# Design review: a nanobody against a Planctomycetaceae thioesterase family protein

The starting design is a 119-residue nanobody that sits mainly through CDR2 against a thioesterase family protein from Planctomycetaceae.

Target sequence: MGFLHHSNFLSYFEVGRTELFRAQGGNYRRMEELGLFFVVAQFTVRFRKPARYDDLLTLNTSISRITPAKLEHHYELLRGTDLICLADSVLACVDSTGQVQRIPNNLVQMTSDL

Starting binder: QVQLQESGGGLVQAGGSLRLSCAASGTILSKYDMGWYRQAPGKQREWVAGILKDGILMYADFVKGRFTISRDNAKNTVFLQMNSLKPEDTAVYYCNRMSGGGSGGPGPWGKGTQVTVSS

Computed backbone of the complex, before any changes:
Amino acid sequence: MGFLHHSNFLSYFEVGRTELFRAQGGNYRRMEELGLFFVVAQFTVRFRKPARYDDLLTLNTSISRITPAKLEHHYELLRGTDLICLADSVLACVDSTGQVQRIPNNLVQMTSDL
Amino acid sequence: QVQLQESGGGLVQAGGSLRLSCAASGTILSKYDMGWYRQAPGKQREWVAGILKDGILMYADFVKGRFTISRDNAKNTVFLQMNSLKPEDTAVYYCNRMSGGGSGGPGPWGKGTQVTVSS
Repeated sequence: MGFLHHSNFLSYFEVGRTELFRAQGGNYRRMEELGLFFVVAQFTVRFRKPARYDDLLTLNTSISRITPAKLEHHYELLRGTDLICLADSVLACVDSTGQVQRIPNNLVQMTSDL
Repeated sequence: QVQLQESGGGLVQAGGSLRLSCAASGTILSKYDMGWYRQAPGKQREWVAGILKDGILMYADFVKGRFTISRDNAKNTVFLQMNSLKPEDTAVYYCNRMSGGGSGGPGPWGKGTQVTVSS
């Protein structure tokens, strides 16, 4: 076989955005203690080329938009300069009932809490 | 039980290169999502780069193509090749497990390896 299954890419995107959030001072455990969590409200993936398990792939993850209640990310999966796929996601901040809530200021204290 | 040893730091002029190594004992590094982190004096530790157990590479935005993470499974070692170094890259560099995707997060931090970039 040798080709990566496209469902694996979604897990790679999750890892990418998780580390980006943490790098900006985000704390998922603290968010959970406040009864808040991010849920995927929208995810769009455009596959350009297949990739193999032994390909050397780089994932670039960036924040494309921040609103009071949502985080949007852009993802590019590359083999060298060759674009394998790109994606966009919208994460909404919600409480335990699923109701949209504002992202607390102290949750995104990017540099002081680490 | 698990021990990580960072090495390869040193003093280098701006524009220079260094290669950092993260060697492990007591575990097999390819089982984990591994990352490089750095901490400059007076600043918080920040993520630099990552390599997933599946081999996917990731970099912080400030890297801008200057650093390359890699892994040698036979040597049980993760590397960070740092090119085009800037004074802002001066920090102690650490390796650890990454916390994304349910991997359990970082273990205890080691001593790290000092990188000093002179202007």

All structures and binding effects here are computed rather than measured, and may be mistaken. Numbering is sequential along each chain and follows no antibody scheme.

The backbone of binder L57 hydrogen-bonds to a target strand at L57 and L59. Binder L52, D54 and I56 gather around target Y12 on a neighboring helix, and binder M58 bridges helix and strand. Farther along that helix, binder W47 and M98 rest against target E19, while binder S99 hydrogen-bonds to target R22.

## 1. M to N at position 98

Binder M98, in CDR3, lies against target E19. For this change, predicted binding to the target is much lower. No reliable pose emerges, but the shorter asparagine may be unable to replace methionine's contact.

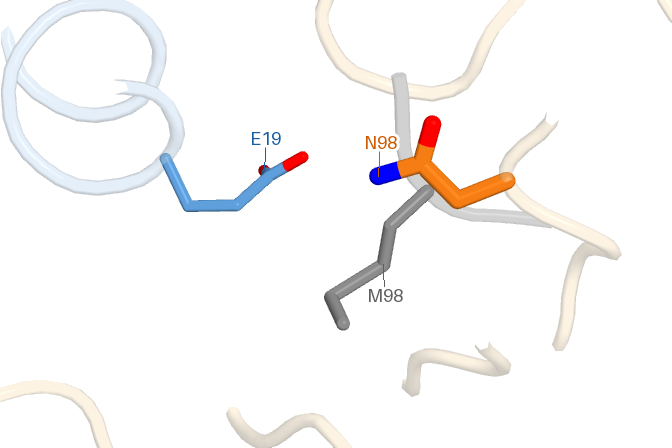
M to N at position 98, overlaid on the earlier pose, with the old side chain gray, the new one orange and target E19 blue. Here and below, any dashes link polar atoms that lie close in one sampled model; the text follows the consensus of the predictions, so the two can differ.

## 2. I to W at position 56 and L to F at position 57

In CDR2, binder I56 touches target Y12 and L57, and binder L57 touches target L56 and T58. Together, the changes are predicted to render the binder far less potent at binding the target. The mutant cannot be placed with confidence. The larger rings may crowd the paired backbones, though neither can be blamed alone.

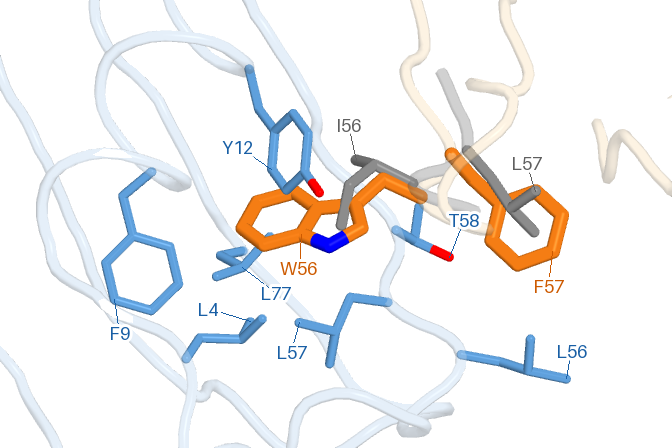
I to W at position 56 and L to F at position 57, with target residues including Y12, L56, L57 and T58.

## 3. L to H at position 57

Binder L57 covers target L56 and T58 while its backbone pairs with the strand. This mutant's engagement with the target is expected to fade sharply. Its pose is uncertain; a flat, polar ring plausibly substitutes poorly for leucine's nonpolar surface.

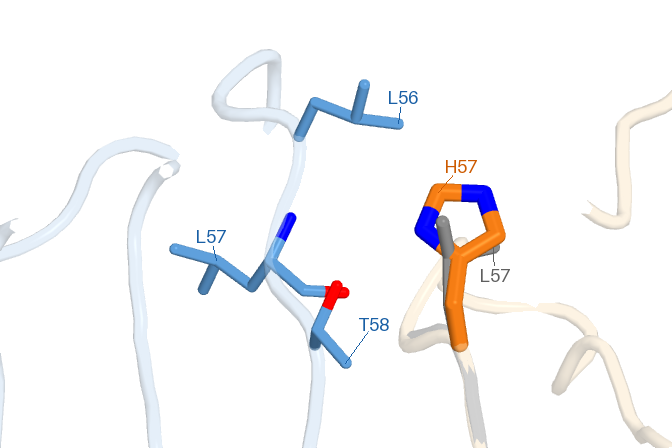
L to H at position 57, overlaid on the earlier pose, with target L56, L57 and T58.

## 4. L to G at position 57

This change removes the binder side chain lying on target L56 and T58. Per the model, it probably impairs recognition of the target severely. No dependable pose results. Glycine can still form backbone hydrogen bonds, so lost packing or added flexibility is the likelier cause.

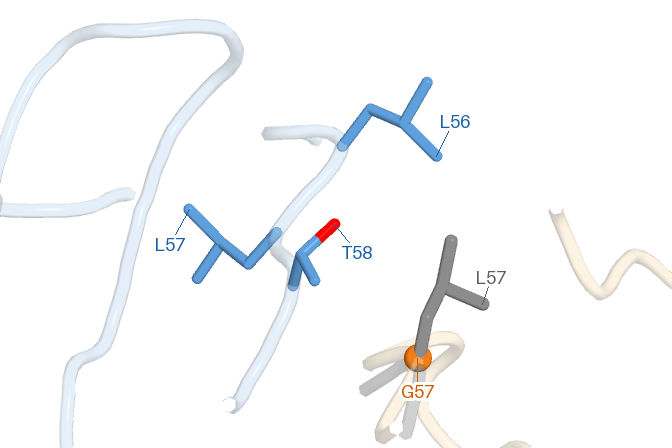
L to G at position 57, beside target L56, L57 and T58.

## 5. L to I at position 57

The binder leucine over target L56 and T58 becomes its isomer. In this mutant, the binder's predicted hold on the target is weaker, though by less than with histidine or glycine. The pose is unresolved. Staying nonpolar may limit the damage, while branching nearer the backbone may fit less well.

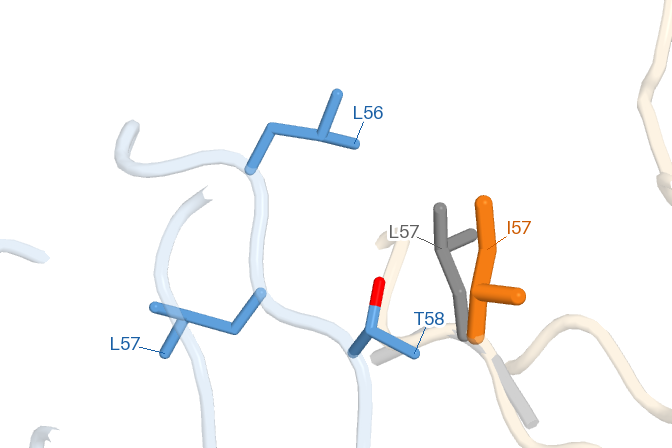
L to I at position 57, beside target L56, L57 and T58.

## 6. L to A at position 57 and G to D at position 101

Binder L57 lies along the target strand, and G101 in CDR3 grazes target V15. Once both changes are made, the binder is expected to grip the target far more loosely than the current lead, still the starting design. No trustworthy pose is found. Trimming leucine fits the earlier losses, but aspartate's share cannot be separated.

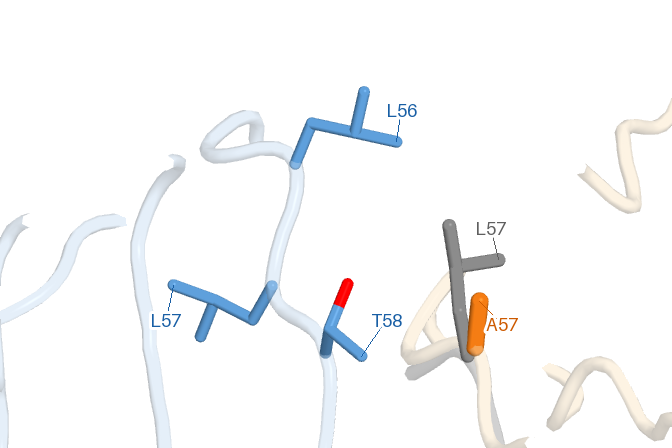
L to A at position 57, overlaid on the earlier pose, with target L56, L57 and T58.

## 7. G to H at position 55 and S to D at position 103

Binder G55 in CDR2 brushes target L57, and S103 in CDR3 has no lasting contact. For this pair, predicted binding is higher, and the mutant becomes the current lead.

Binder H55 only skims target Y53, D55, L56 and L57, and binder D103 finds no consistent partner. These light contacts do not explain the gain or show which change supplies it.

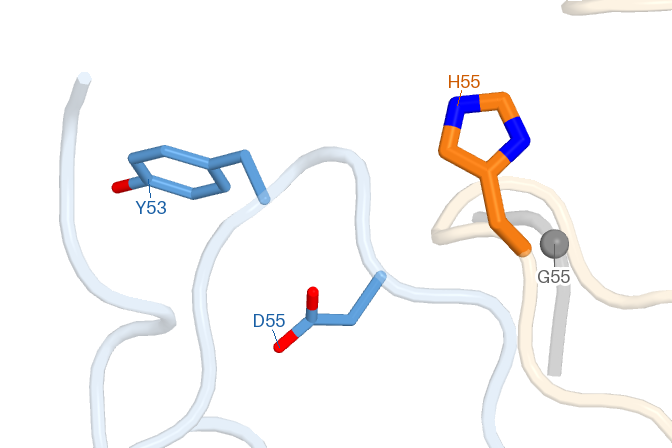
G to H at position 55, near target Y53 and D55.

## 8. L to I at position 52

Binder L52, in CDR2, sits against target Y12 and V15. As modelled, the change renders the binder neither appreciably more nor less potent at binding, and it is not kept.

Isoleucine retains both contacts. Binder D54 loses its hydrogen bond and packing with target Y12, while binder I56 gains contact with target L59, so the effects may cancel.

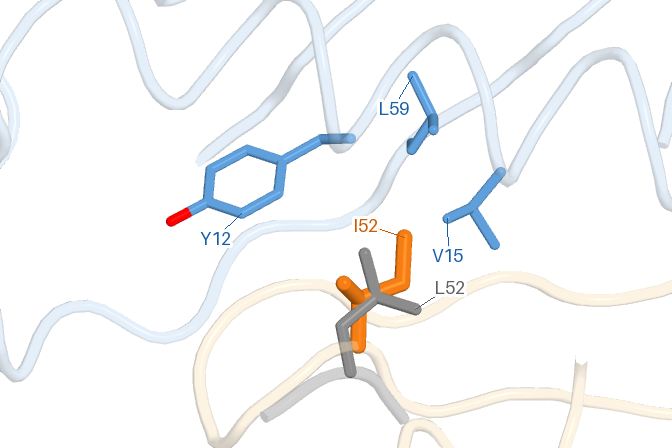
L to I at position 52, with target Y12, V15 and L59.

## 9. D to N at position 33 and L to P at position 57

Binder D33 in CDR1 grazes target V15. In the current lead, binder L57 rests on target L57 and pairs with the strand's backbone. This mutant's predicted engagement with the target fades greatly.

Its placement is unreliable. Proline lacks the backbone NH used in strand pairing, making it the likelier cause, although the changes are not separated.

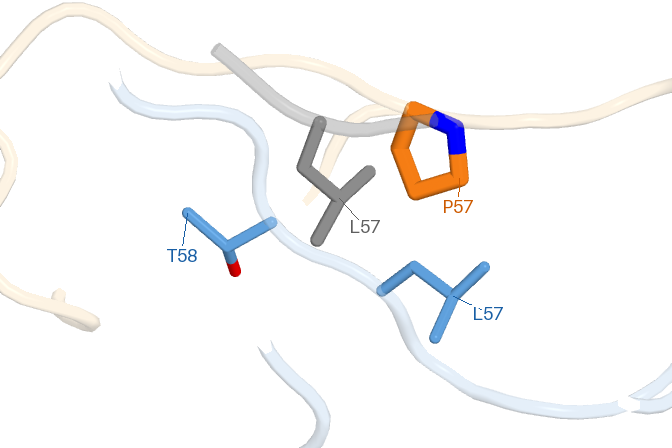
L to P at position 57, beside target L57 and T58.

## 10. G to E at position 104

Binder G104, in CDR3, makes no sustained target contact. Per the model, glutamate probably leaves recognition of the target intact, and the current lead stays. The new side chain also finds no regular partner, which may be why its charge matters little.

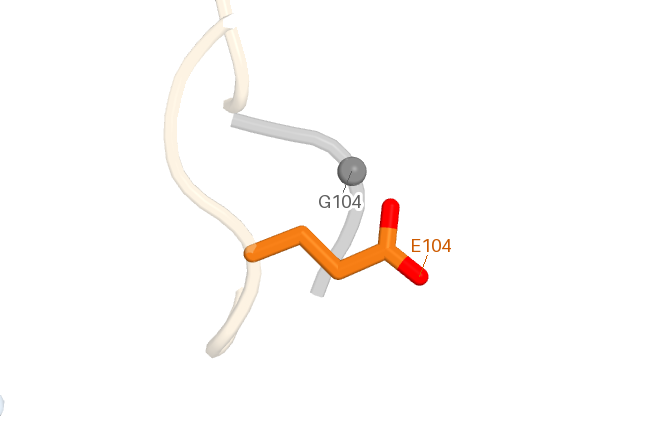
G to E at position 104, with no target residue near enough to draw.

## 11. M to R at position 98

Binder M98 places an uncharged side chain against acidic target E19. In this mutant, the binder's computed hold on the target is stronger, and the change joins the current lead.

Binder R98 forms a salt bridge with target E19 and leans on target V15. Its length and charge, both absent in asparagine, apparently outweigh any repulsion from nearby target R22.

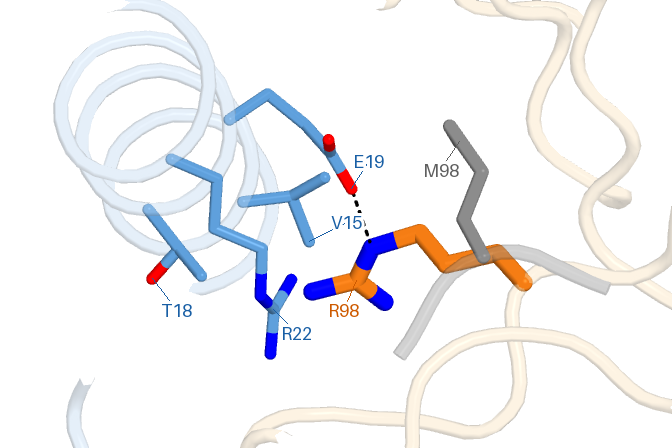
M to R at position 98, with target V15, T18, E19 and R22.

## 12. L to I at position 52, with R98 present

Binder L52 still touches target Y12 and V15. Once the change is made, the binder is predicted to grip the target more loosely than the current lead does.

Isoleucine keeps only V15, and binder D54 again parts from target Y12. Binder H55 gains packing on target Y12 and hydrogen bonds to it and to the backbone of target D55, seemingly too little compensation.

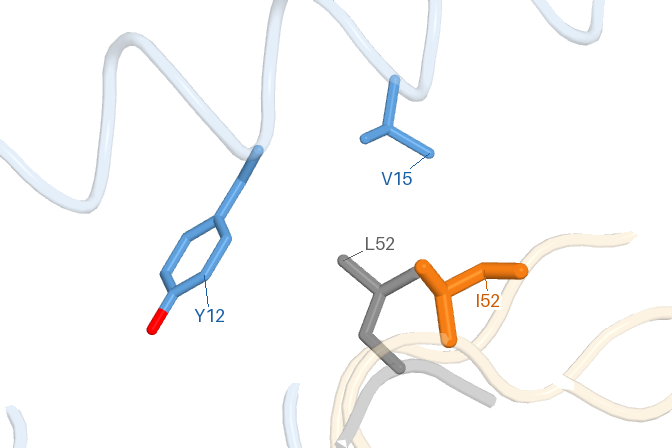
L to I at position 52, with target Y12 and V15.

## 13. G to Y at position 104

Binder G104 still has no regular partner on the target. For tyrosine here, predicted binding is higher, and this mutant becomes the current lead.

Binder Y104 lies against target R22, and the backbone of binder S99 gains a hydrogen bond to that arginine. An aromatic ring suits arginine's flat, charged end and plausibly offers a surface that glycine and glutamate cannot.

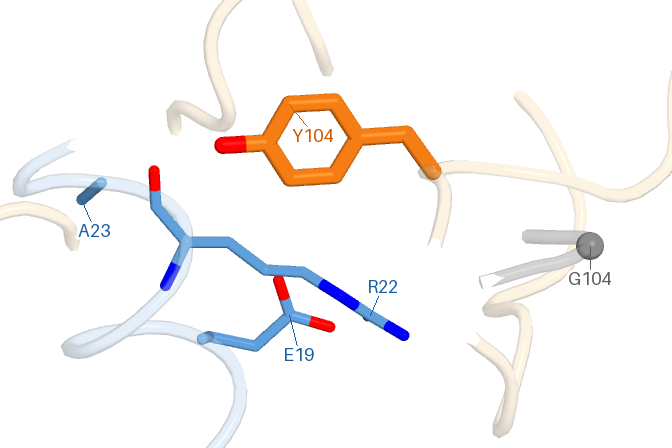
G to Y at position 104, with the old binder overlaid on the new pose beside target E19, R22 and A23.

## 14. D to G at position 54 and G to Y at position 101

Binder D54 touches and hydrogen-bonds to target Y12, and the backbone of binder G101 bonds to target R22. The pair is predicted to render the binder less potent at binding, and is dropped.

Binder G54 merely brushes target L56, and binder Y101 makes no lasting contact. Target R22 also loses its bond to the backbone of binder S99 but gains one to G102. Either site could account for the decline.

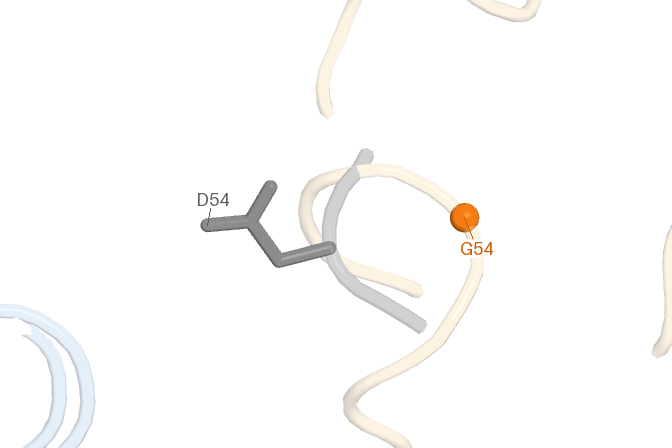
D to G at position 54, with the old binder overlaid on the new pose and no target residue near enough to draw.

## 15. L to I at position 52, with R98 and Y104 present

Binder L52 now rests on target Y12 alone. This mutant's engagement with the target is expected to fade sharply, so leucine stays.

Isoleucine shifts to target V15. Binder D54 loses target Y12, and binder S99 loses its backbone bond to target R22. New contacts from binder H55, M58 and D61 to target D55, E19 and D113, respectively, apparently do not compensate. D54 disengages in the neutral isoleucine mutant too, so that loss alone cannot explain the growing penalty.

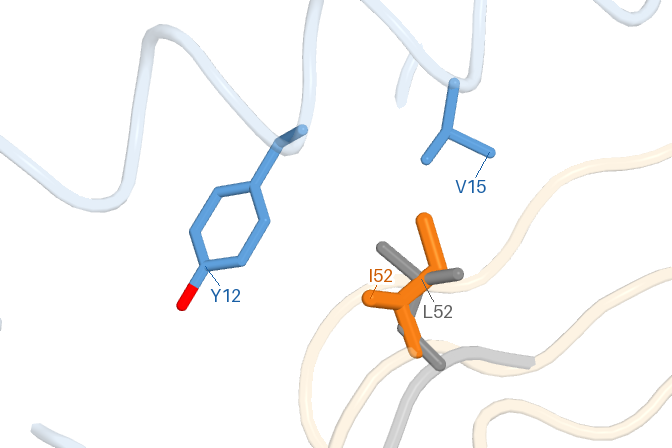
L to I at position 52, with target Y12 and V15.

## 16. D to G at position 54

Binder D54, which touches and hydrogen-bonds to target Y12, now changes alone. Per the model, this probably impairs recognition of the target severely, and the current lead stands.

Glycine only skims target Y12, Y53 and D55. Target R22 loses its bonds to the backbones of binder S99 and G101, gaining one to G102. Aspartate may therefore steady the wider pose. The milder loss in mutant 14 suggests that Y101 softens the damage, though its contacts do not show how.

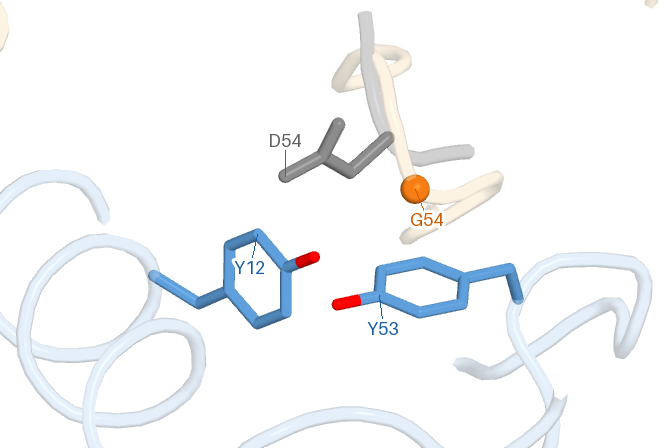
D to G at position 54, near target Y12 and Y53.

## The resulting design and what the target wants

The best design is mutant 13: QVQLQESGGGLVQAGGSLRLSCAASGTILSKYDMGWYRQAPGKQREWVAGILKDHILMYADFVKGRFTISRDNAKNTVFLQMNSLKPEDTAVYYCNRRSGGGDYGPGPWGKGTQVTVSS

It carries G to H at position 55, M to R at position 98, S to D at position 103 and G to Y at position 104. Its predicted binding is far better than the starting design's, and its interface is modelled with confidence. Here binder H55 pairs backbones with target L57, while binder D103 forms a salt bridge with target R29 and bonds through its backbone to target R22. Neither of those two changes is tested alone.

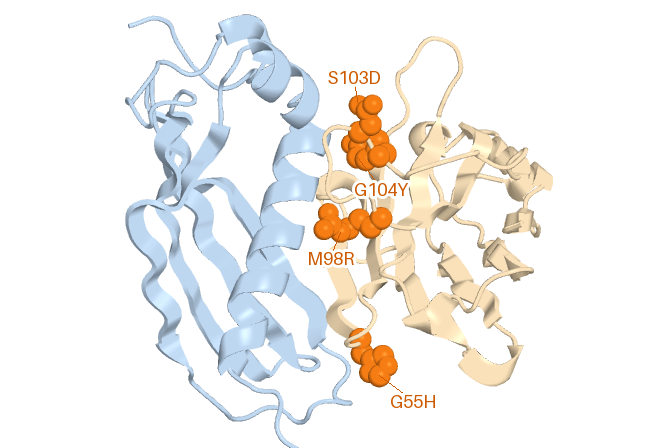
The final complex, with the target pale blue, the binder pale orange and the changed side chains as orange spheres.

The predictions favor a CDR2 that pairs with the target strand and surrounds target Y12, using leucine at binder positions 52 and 57 and a hydrogen-bonding aspartate at 54. Binder W47, I56, M58 and Y59 add nonpolar and aromatic packing, though none is varied alone. In CDR3, they favor a long, positive side chain at 98 for target E19 and an aromatic ring at 104 for target R22.

They disfavor asparagine at binder position 98, glycine at 54 and every mutant tried at 57. Even isoleucine for leucine deserves caution: at position 52 it looks harmless in an earlier lead but costs predicted binding once CDR3 is refined.